Scientist: Which surface of the target does the binder cover?

Colleague: Several helices and an adjoining loop on a DUF1311 domain-containing protein from Paracoccaceae. All structures and outcomes here are computed, not measured.

Scientist: The target sequence is: MRLAVLTAAVGLALSGAAAAQDIDFDIQPTLDCIEEAPRSDHRPICVGEAAQACVRRLRGAGPVDISLCMEQETRYWARRMETALDAMEEKAKAADEAFAKTEMAEKVPFELTEDLALMQTAWEDWREKRCAFEAMLHRGTPDASLAAAWCMVRRTGAQALFLERAVAQD

The starting minibinder, 68 residues long, is: MLREILRVGGFTPDAIDLVVDLLRDAGLTADEVARALDRSGYPQFAAIIRRYRDHFTRLFDEFIRENR

This is the structural model for those sequences.
């Protein structure tokens, strides 16, 4: 669901001629936070730092510009998530090939590749519904698109970091 | 074999003991075992039983038959 699109249209209707400003997005504040995190399980707290820094650099910002900052960090995390998912699929395939050789697989054919696919599909559906709900807590106000965009940053970054940890696990 | 399969599936020792006790004492079906796991605070293990329901049904039936 693309709730941010609907909110951006509302902002445009108010001014009639308003255009989103070009934004200078830099992921480094998020990466710096992650590098300084004391433990790997604390790194998801850092997701969104770059988007917030992007927002602080805006001048005369409306809801469209604020949402663009958040969409840039979401795109960054989506790229990392897809890379980690591809790597996890290869790791899961190898694990399944090894398990298939055991006598236990004749009784219950556990399949990590299917477990991964089921989890990721359920997570994508959950994220859509969660972020729509967070937007609807602000329905009828400009904050609705901001809540949706922020939710997308936070949830996507956390999932990317989780998948990267799963890939790294021995 | 039953205990090892459950361990490979990620069941904790207490959950394994529960499943074995239910099968030995009451001969429960896979769905009944899954419901008991839910009631006992193991929804993640109930989900595994349900995902592989047909396989666990056969495995549980084998265990019950061998342990009469």
């Amino acid at each position: 669901m693309r709730l941010a699109v609907l909110t951006a249209a509302v902002g445009l209707a108010l001014s009639g001629a308003a255009a989103a400003q070009d934004i200078d997005f830099d992921i480094q504040p998020t990466l710096d936070c992650i590098e300084e995190a004391p433990r790997s399980d604390h790194r998801p707290i850092c997701v969104g730092e770059a988007a917030q820094a992007c927002v602080r650099r805006l001048r005369g910002a409306g809801p469209v510009d604020i949402s663009l900052c958040m969409e840039q960090e979401t795109r960054y995390w989506a790229r990392r998530m897809e890379t980690a998912l591809d790597a996890m699929e290869e790791k899961a395939k190898a694990a399944d090939e090894a398990f298939a050789k055991t006598e236990m697989a004749e009784k219950v054919p556990f399949e990590l590749t299917e477990d991964l696919a089921l989890m990721q599909t359920a997570w994508e559906d959950w994220r859509e519904k969660r972020c729509a709900f967070e937007a609807m807590l602000h329905r009828g106000t400009p904050d609705a698109s901001l809540a949706a965009a922020w939710c997308m940053v936070r949830r996507t970054g956390a999932q990317a970091l989780f998948l990267e940890r799963a890939v790294a696990q021995d | 074999m039953l205990r090892e399969i459950l361990r490979v599936g990620g069941f904790t020792p207490d959950a394994i003991d529960l499943v074995v006790d239910l099968l030995r004492d009451a001969g429960l079906t896979a769905d009944e075992v899954a419901r008991a796991l839910d009631r006992s605070g193991y929804p993640q293990f109930a989900a595994i039983i349900r995902r592989y329901r047909d396989h666990f049904t056969r495995l549980f039936d084998e265990f019950i038959r061998e342990n009469r």

Would you expect G41D, in a binder loop, with H55M, in its fifth helix, to destabilise the complex?

Colleague: The starting design has no reliable placement, so its contacts are unknown. But no, the complex is likely stabilised. Asp41 forms a salt bridge with target Arg155 and rests against Trp126, while Met55 covers the target's nonpolar Val108, Pro109 and Phe110. Either swap could be responsible. This variant becomes the parent, the best design so far, on which further swaps are made.

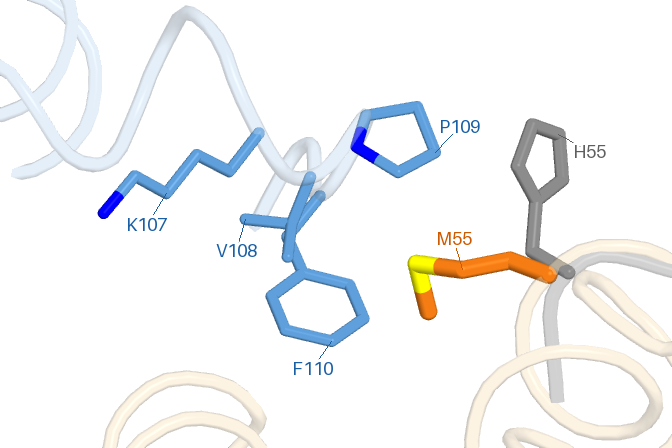
H55M near target Val108, Pro109 and Phe110, with the old binder overlaid on the new pose: old side chain gray, new orange, target blue. Only one of the repeated predictions is pictured each time, with dashes for its possible hydrogen bonds; some don't hold up in repeat predictions, and the text doesn't count them.

Scientist: Binder Asp38 grazes target Trp126, and Phe45 lies against target Met119. Does D38S with F45Q make association less stable?

Colleague: Yes, far less in the prediction, with no dependable pose. Polar glutamine may suit Met119 poorly, though Ser38 could contribute.

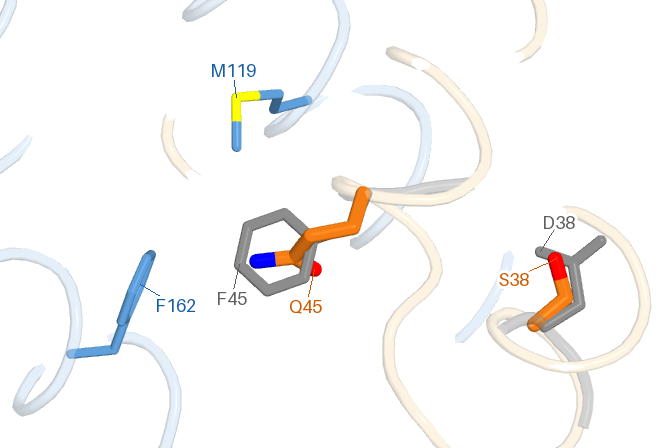
F45Q and D38S on the parent's pose, with target Met119 and Phe162.

Scientist: Binder Met1 brushes target Lys107, and Asp41 meets target Arg155 and Trp126. Weaker or stronger with M1E and D41G?

Colleague: Predicted weaker, and the placement becomes uncertain. Glycine cannot form the salt bridge, a plausible cause.

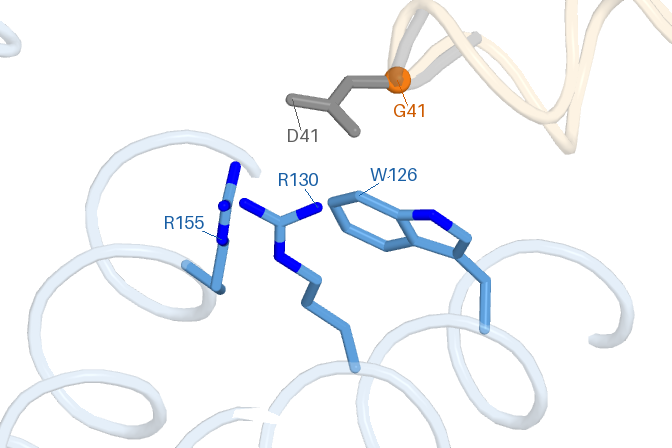
D41G on the parent's pose, with target Trp126, Arg130 and Arg155.

Scientist: In the binder's fourth helix, Pro43 touches target Trp126 and Gln44 touches target Met119. How does P43Y with Q44Y rank against the parent?

Colleague: The parent is predicted to bind far more strongly. The variant finds no clear position, perhaps because two bulky rings crowd the target's helices.

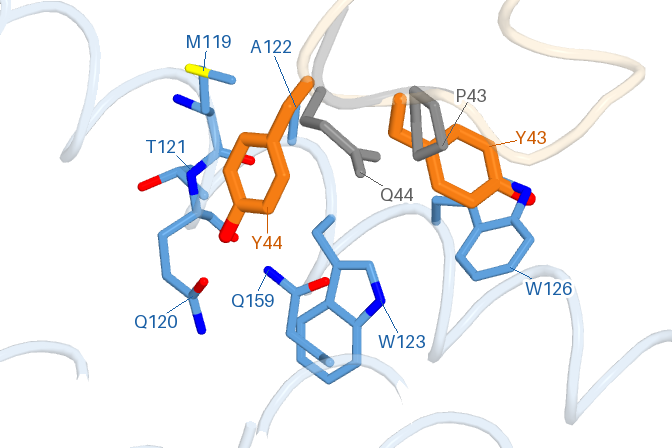
P43Y and Q44Y on the parent's pose, with target Met119, Trp123 and Trp126.

Scientist: Binder Gly9 skims target Phe110. Binder Tyr52 lies against target Pro109, Phe110 and Asp115, hydrogen-bonding to the last. What is predicted for G9F with Y52L?

Colleague: Decline. It is steep, leaving no trustworthy pose. Leucine lacks tyrosine's ring and hydroxyl, and phenylalanine may not fit where glycine does.

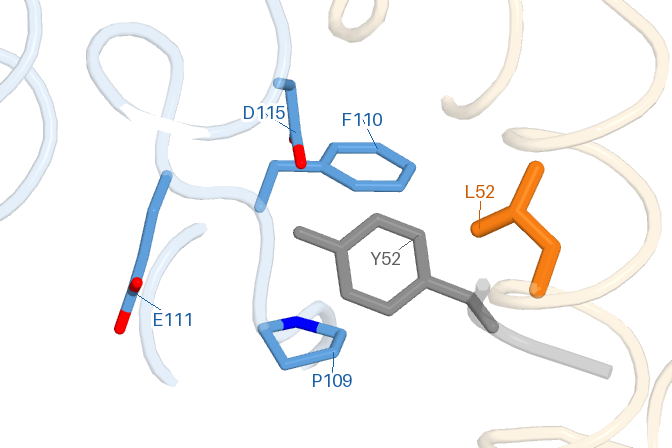
Y52L on the parent's pose, with target Pro109, Phe110 and Asp115.

Scientist: Binder Arg51 pairs with target Glu114 and Asp115 and touches Leu118; Met55 covers target Val108 through Phe110. Is R51K with M55F likely to strengthen binding?

Colleague: Yes, that is the prediction, and both carry forward. Each keeps its partners. Binder Phe45 gains target Phe162, while Val8 loses target Phe110 and Asp41 loses target Trp126. An aromatic ring may fit the nonpolar loop better, but lysine could also help.

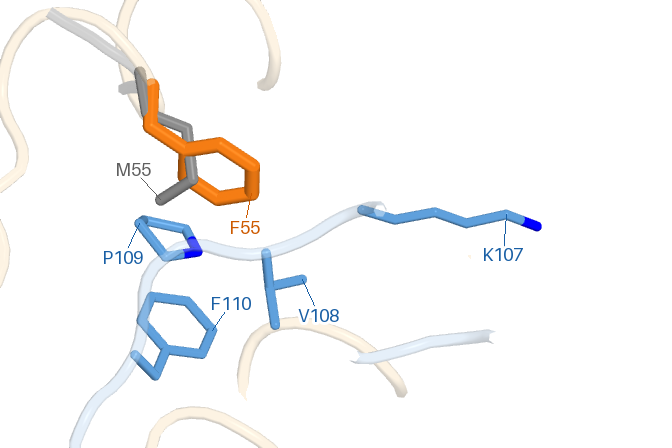
M55F beside target Val108, Pro109 and Phe110.

Scientist: Binder Tyr52 now hydrogen-bonds to target Asp115 and the Glu111 backbone, and Phe56 leans on target Phe110. Would you expect Y52L with F56L to destabilise the complex?

Colleague: Yes, likely severely, with no convincing pose. Both variants containing Y52L fare badly, suggesting that the tyrosine matters, though neither isolates it.

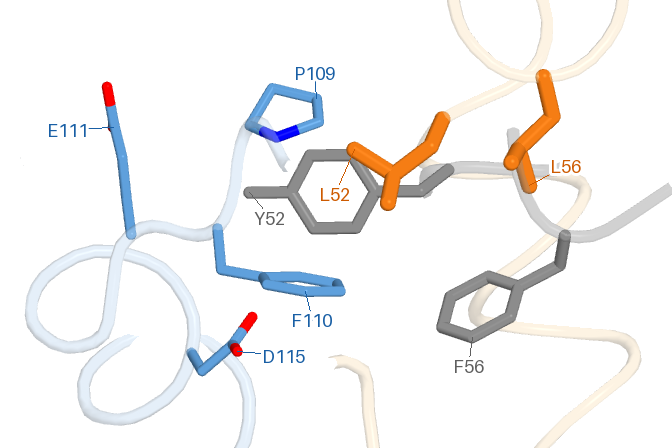
Y52L and F56L beside target Pro109, Phe110, Glu111 and Asp115.

Scientist: Binder Ala47 touches target Leu118, and Phe55 covers the target's nonpolar loop. Does A47R with F55Y make association less stable?

Colleague: Yes, the modelled association is much less stable and has no settled geometry. Arginine may be too large and polar beside Leu118, or the added hydroxyl may be costly to bury.

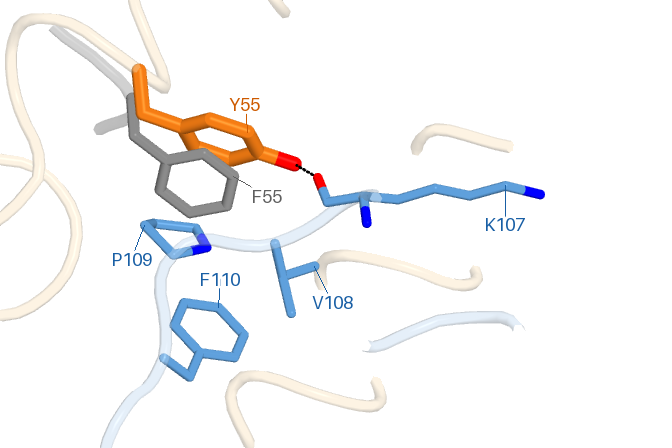
F55Y beside target Val108, Pro109 and Phe110.

Scientist: Binder Pro43 rests on target Trp126, and Phe56 on target Phe110. Weaker or stronger with P43T and F56K?

Colleague: Predicted much weaker, without a credible pose. Both swaps put polar groups against aromatic rings, probably sacrificing hydrophobic packing.

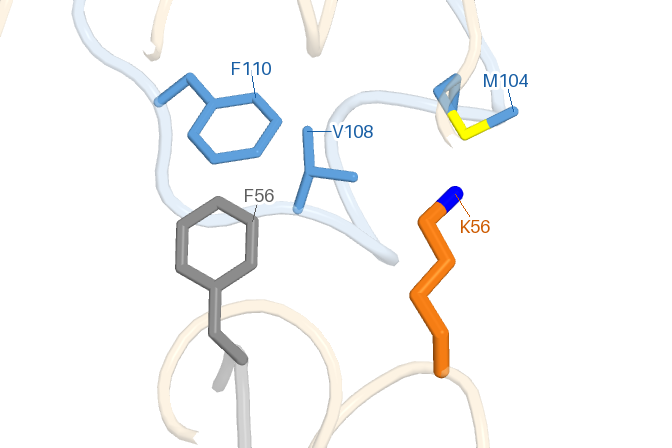
F56K on the parent's pose, with target Met104, Val108 and Phe110.

Scientist: Binder Lys51 bridges to target Glu114 and Asp115, while Phe55 sits on the target loop. Which binds more strongly, K51N with F55K or the parent?

Colleague: The parent, by a wide predicted margin. The variant cannot be placed reliably, perhaps because it removes a positive charge from an acidic patch and adds one to a greasy patch.

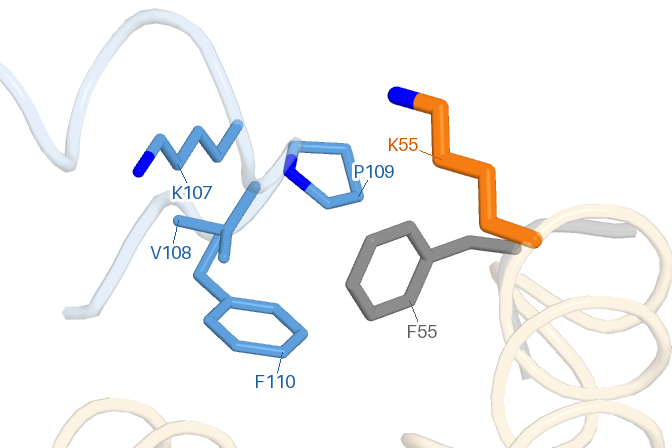
F55K on the parent's pose, with target Lys107 through Phe110.

Scientist: Binder Gln44 contacts target Met119, and Phe55 that same loop. A verdict on the expected effect of Q44I with F55Y?

Colleague: Decline. It is large, and the pose is unresolved. Tyr55 again comes under suspicion, although branched isoleucine may also sit awkwardly in the binder's helix.

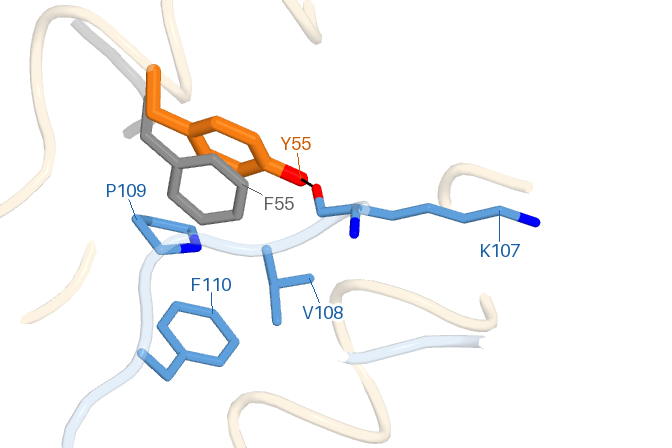
F55Y with target Lys107 through Phe110.

Scientist: Val8, in the binder's first helix, touches target Phe99, and Lys51 holds the target's acidic pair. Is V8I with K51Y likely to strengthen binding?

Colleague: No, it is predicted to weaken it greatly, leaving no firm placement. Tyrosine cannot replace those salt bridges, which seems a likelier cause than isoleucine's extra carbon.

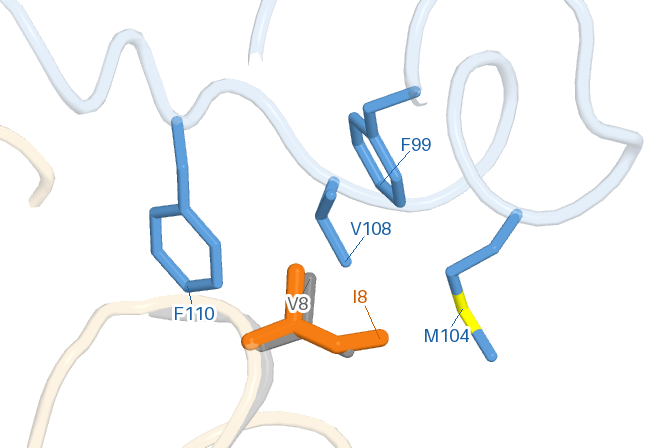
V8I on the parent's pose, with target Phe99, Met104 and Phe110.

Scientist: Binder Thr12 meets target Phe162, and Ile48 meets target Asp115 and Met119. Would you expect T12S with I48V to destabilise the complex?

Colleague: No, it is likely stabilised, making this the parent. Ser12 only grazes Phe162, and Val48 keeps Met119 but leaves Asp115. Binder Asp41 regains target Trp126 and adds a salt bridge to Arg130. Smaller side chains may let the binder settle better.

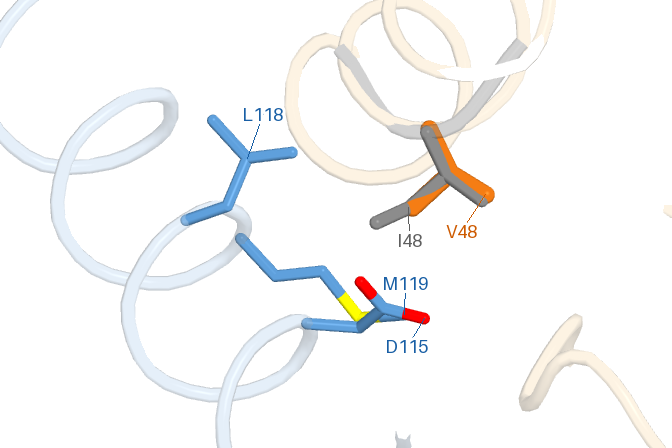
I48V beside target Asp115, Leu118 and Met119.

Scientist: Binder Gly9 lightly touches target Phe110, Leu112 and Met119, while Phe45 presses on target Met119 and Phe162. Does G9A with F45L make association less stable?

Colleague: Yes, the computed loss is large, with no clear pose. Position 9 may lack room for even a methyl, or leucine's branched shape may fit poorly at 45.

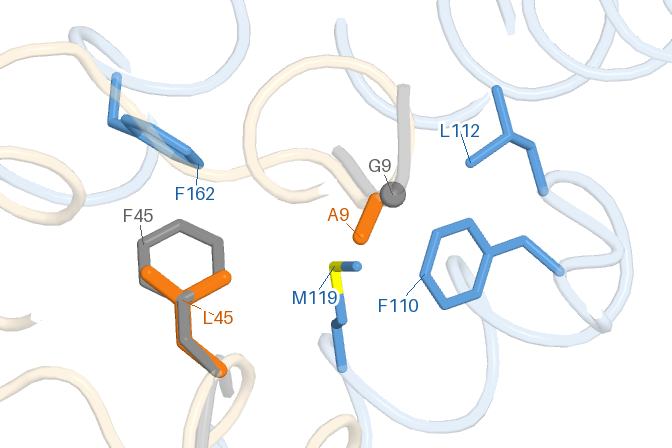
G9A and F45L on the parent's pose, with target Phe110, Leu112, Met119 and Phe162.

Scientist: Arg39, in the binder's third helix, and Tyr42, in the following loop, make no consistent target contact. Weaker or stronger with R39E and Y42L?

Colleague: Predicted stronger, so both are kept. Neither new residue touches the target consistently, so contacts do not explain the gain.

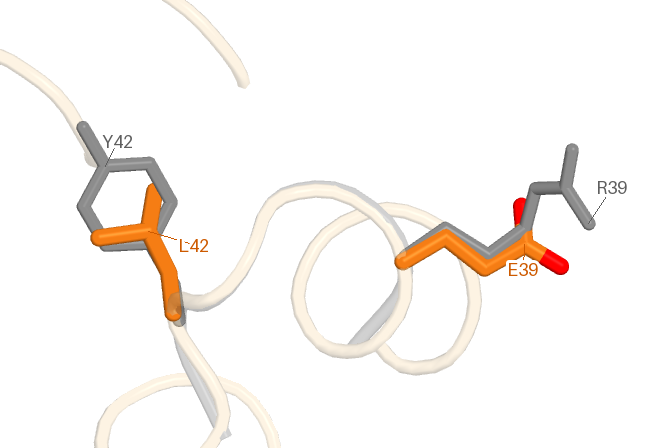
R39E and Y42L, with no target residue near enough to draw.

Scientist: Binder Val8 touches target Phe99, Gly10 skims target Leu112 and Met119, and Phe45 contacts target Met119 and Phe162. How do V8L, G10F and F45M together rank against the parent?

Colleague: The variant appears stronger in the prediction and becomes the parent. Leu8 reaches target Phe99, Met104 and Phe110; Phe10 nestles against target Met88, Lys91, Ala92 and Leu112; Met45 keeps both partners. Binder Gln44 gains target Trp123 and a hydrogen bond to Gln159, while Tyr52 loses one to the target's Pro109 backbone. Broader hydrophobic burial probably helps, though no single swap can be credited.

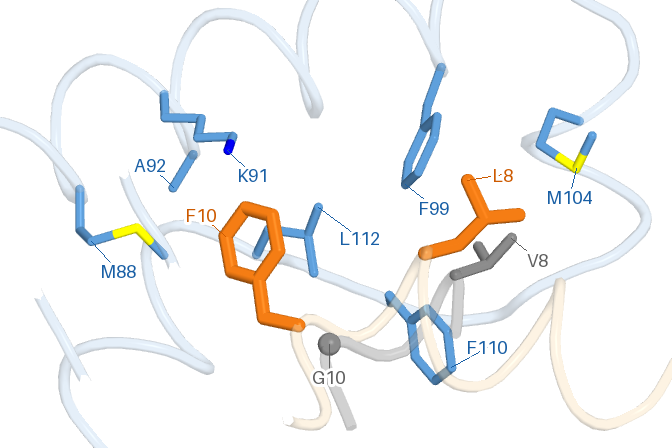
V8L and G10F among target Met88, Lys91, Phe99, Met104 and Leu112.

Scientist: Binder Leu8 and Phe10 hold those patches, and Asp14 brushes target Arg165. What is predicted for L8N, F10Y and D14R?

Colleague: Decline. The drop is sharp, and no reliable pose remains. Asparagine and tyrosine may be too polar for those patches, and Arg14 may repel Arg165.

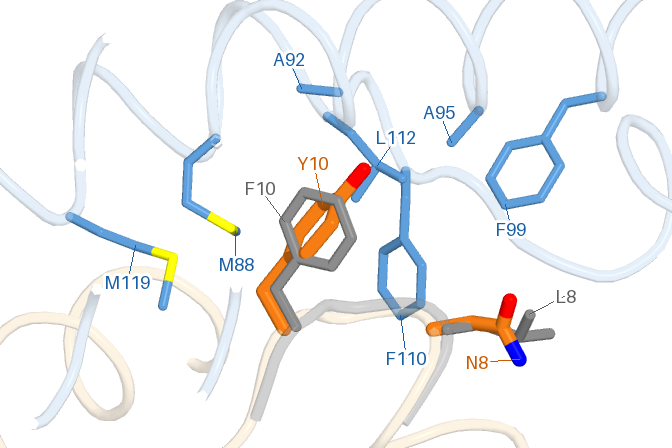
F10Y and L8N on the parent's pose, with target Met88, Phe99, Phe110 and Leu112.

Scientist: Which design is best overall?

Colleague: The parent that gains V8L, G10F and F45M, also carrying T12S, R39E, G41D, Y42L, I48V, R51K and H55F relative to the start. It is predicted to bind far better than the starting design, with a confidently modelled interface.

Its sequence is: MLREILRLGFFSPDAIDLVVDLLRDAGLTADEVARALDESDLPQMAAVIRKYRDFFTRLFDEFIRENR

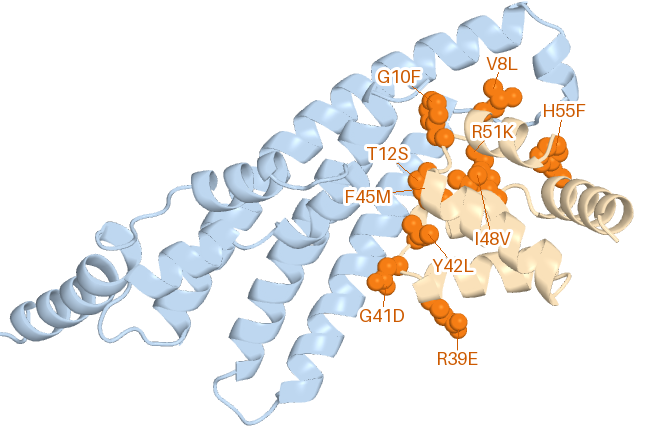
The final complex, target pale blue and binder pale orange, with side chains that differ from the start as orange spheres.

Scientist: So what does this target want from a binder?

Colleague: The predictions favor hydrophobic cover around target Phe110, from binder Ile5, Leu8, Phe55 and Phe56, with Tyr52 adding hydrogen bonds and Phe10 reaching toward target Met88. Along the target's helices, they favor compact Pro43, Ala47 and Val48 against Trp126, Leu118 and Met119 respectively, methionine or phenylalanine at binder position 45, and Gln44 bonding to target Gln159. Charges should be complementary: binder Asp41 opposite target Arg155, and Lys51 opposite target Glu111, Glu114 and Asp115.

Because the swaps come in groups, individual blame is tentative. Still, the predictions argue against enlarging binder Gly9, crowding the fourth helix, removing those salt bridges or Tyr52, and adding polar groups at binder positions 8, 10, 45, 55 or 56.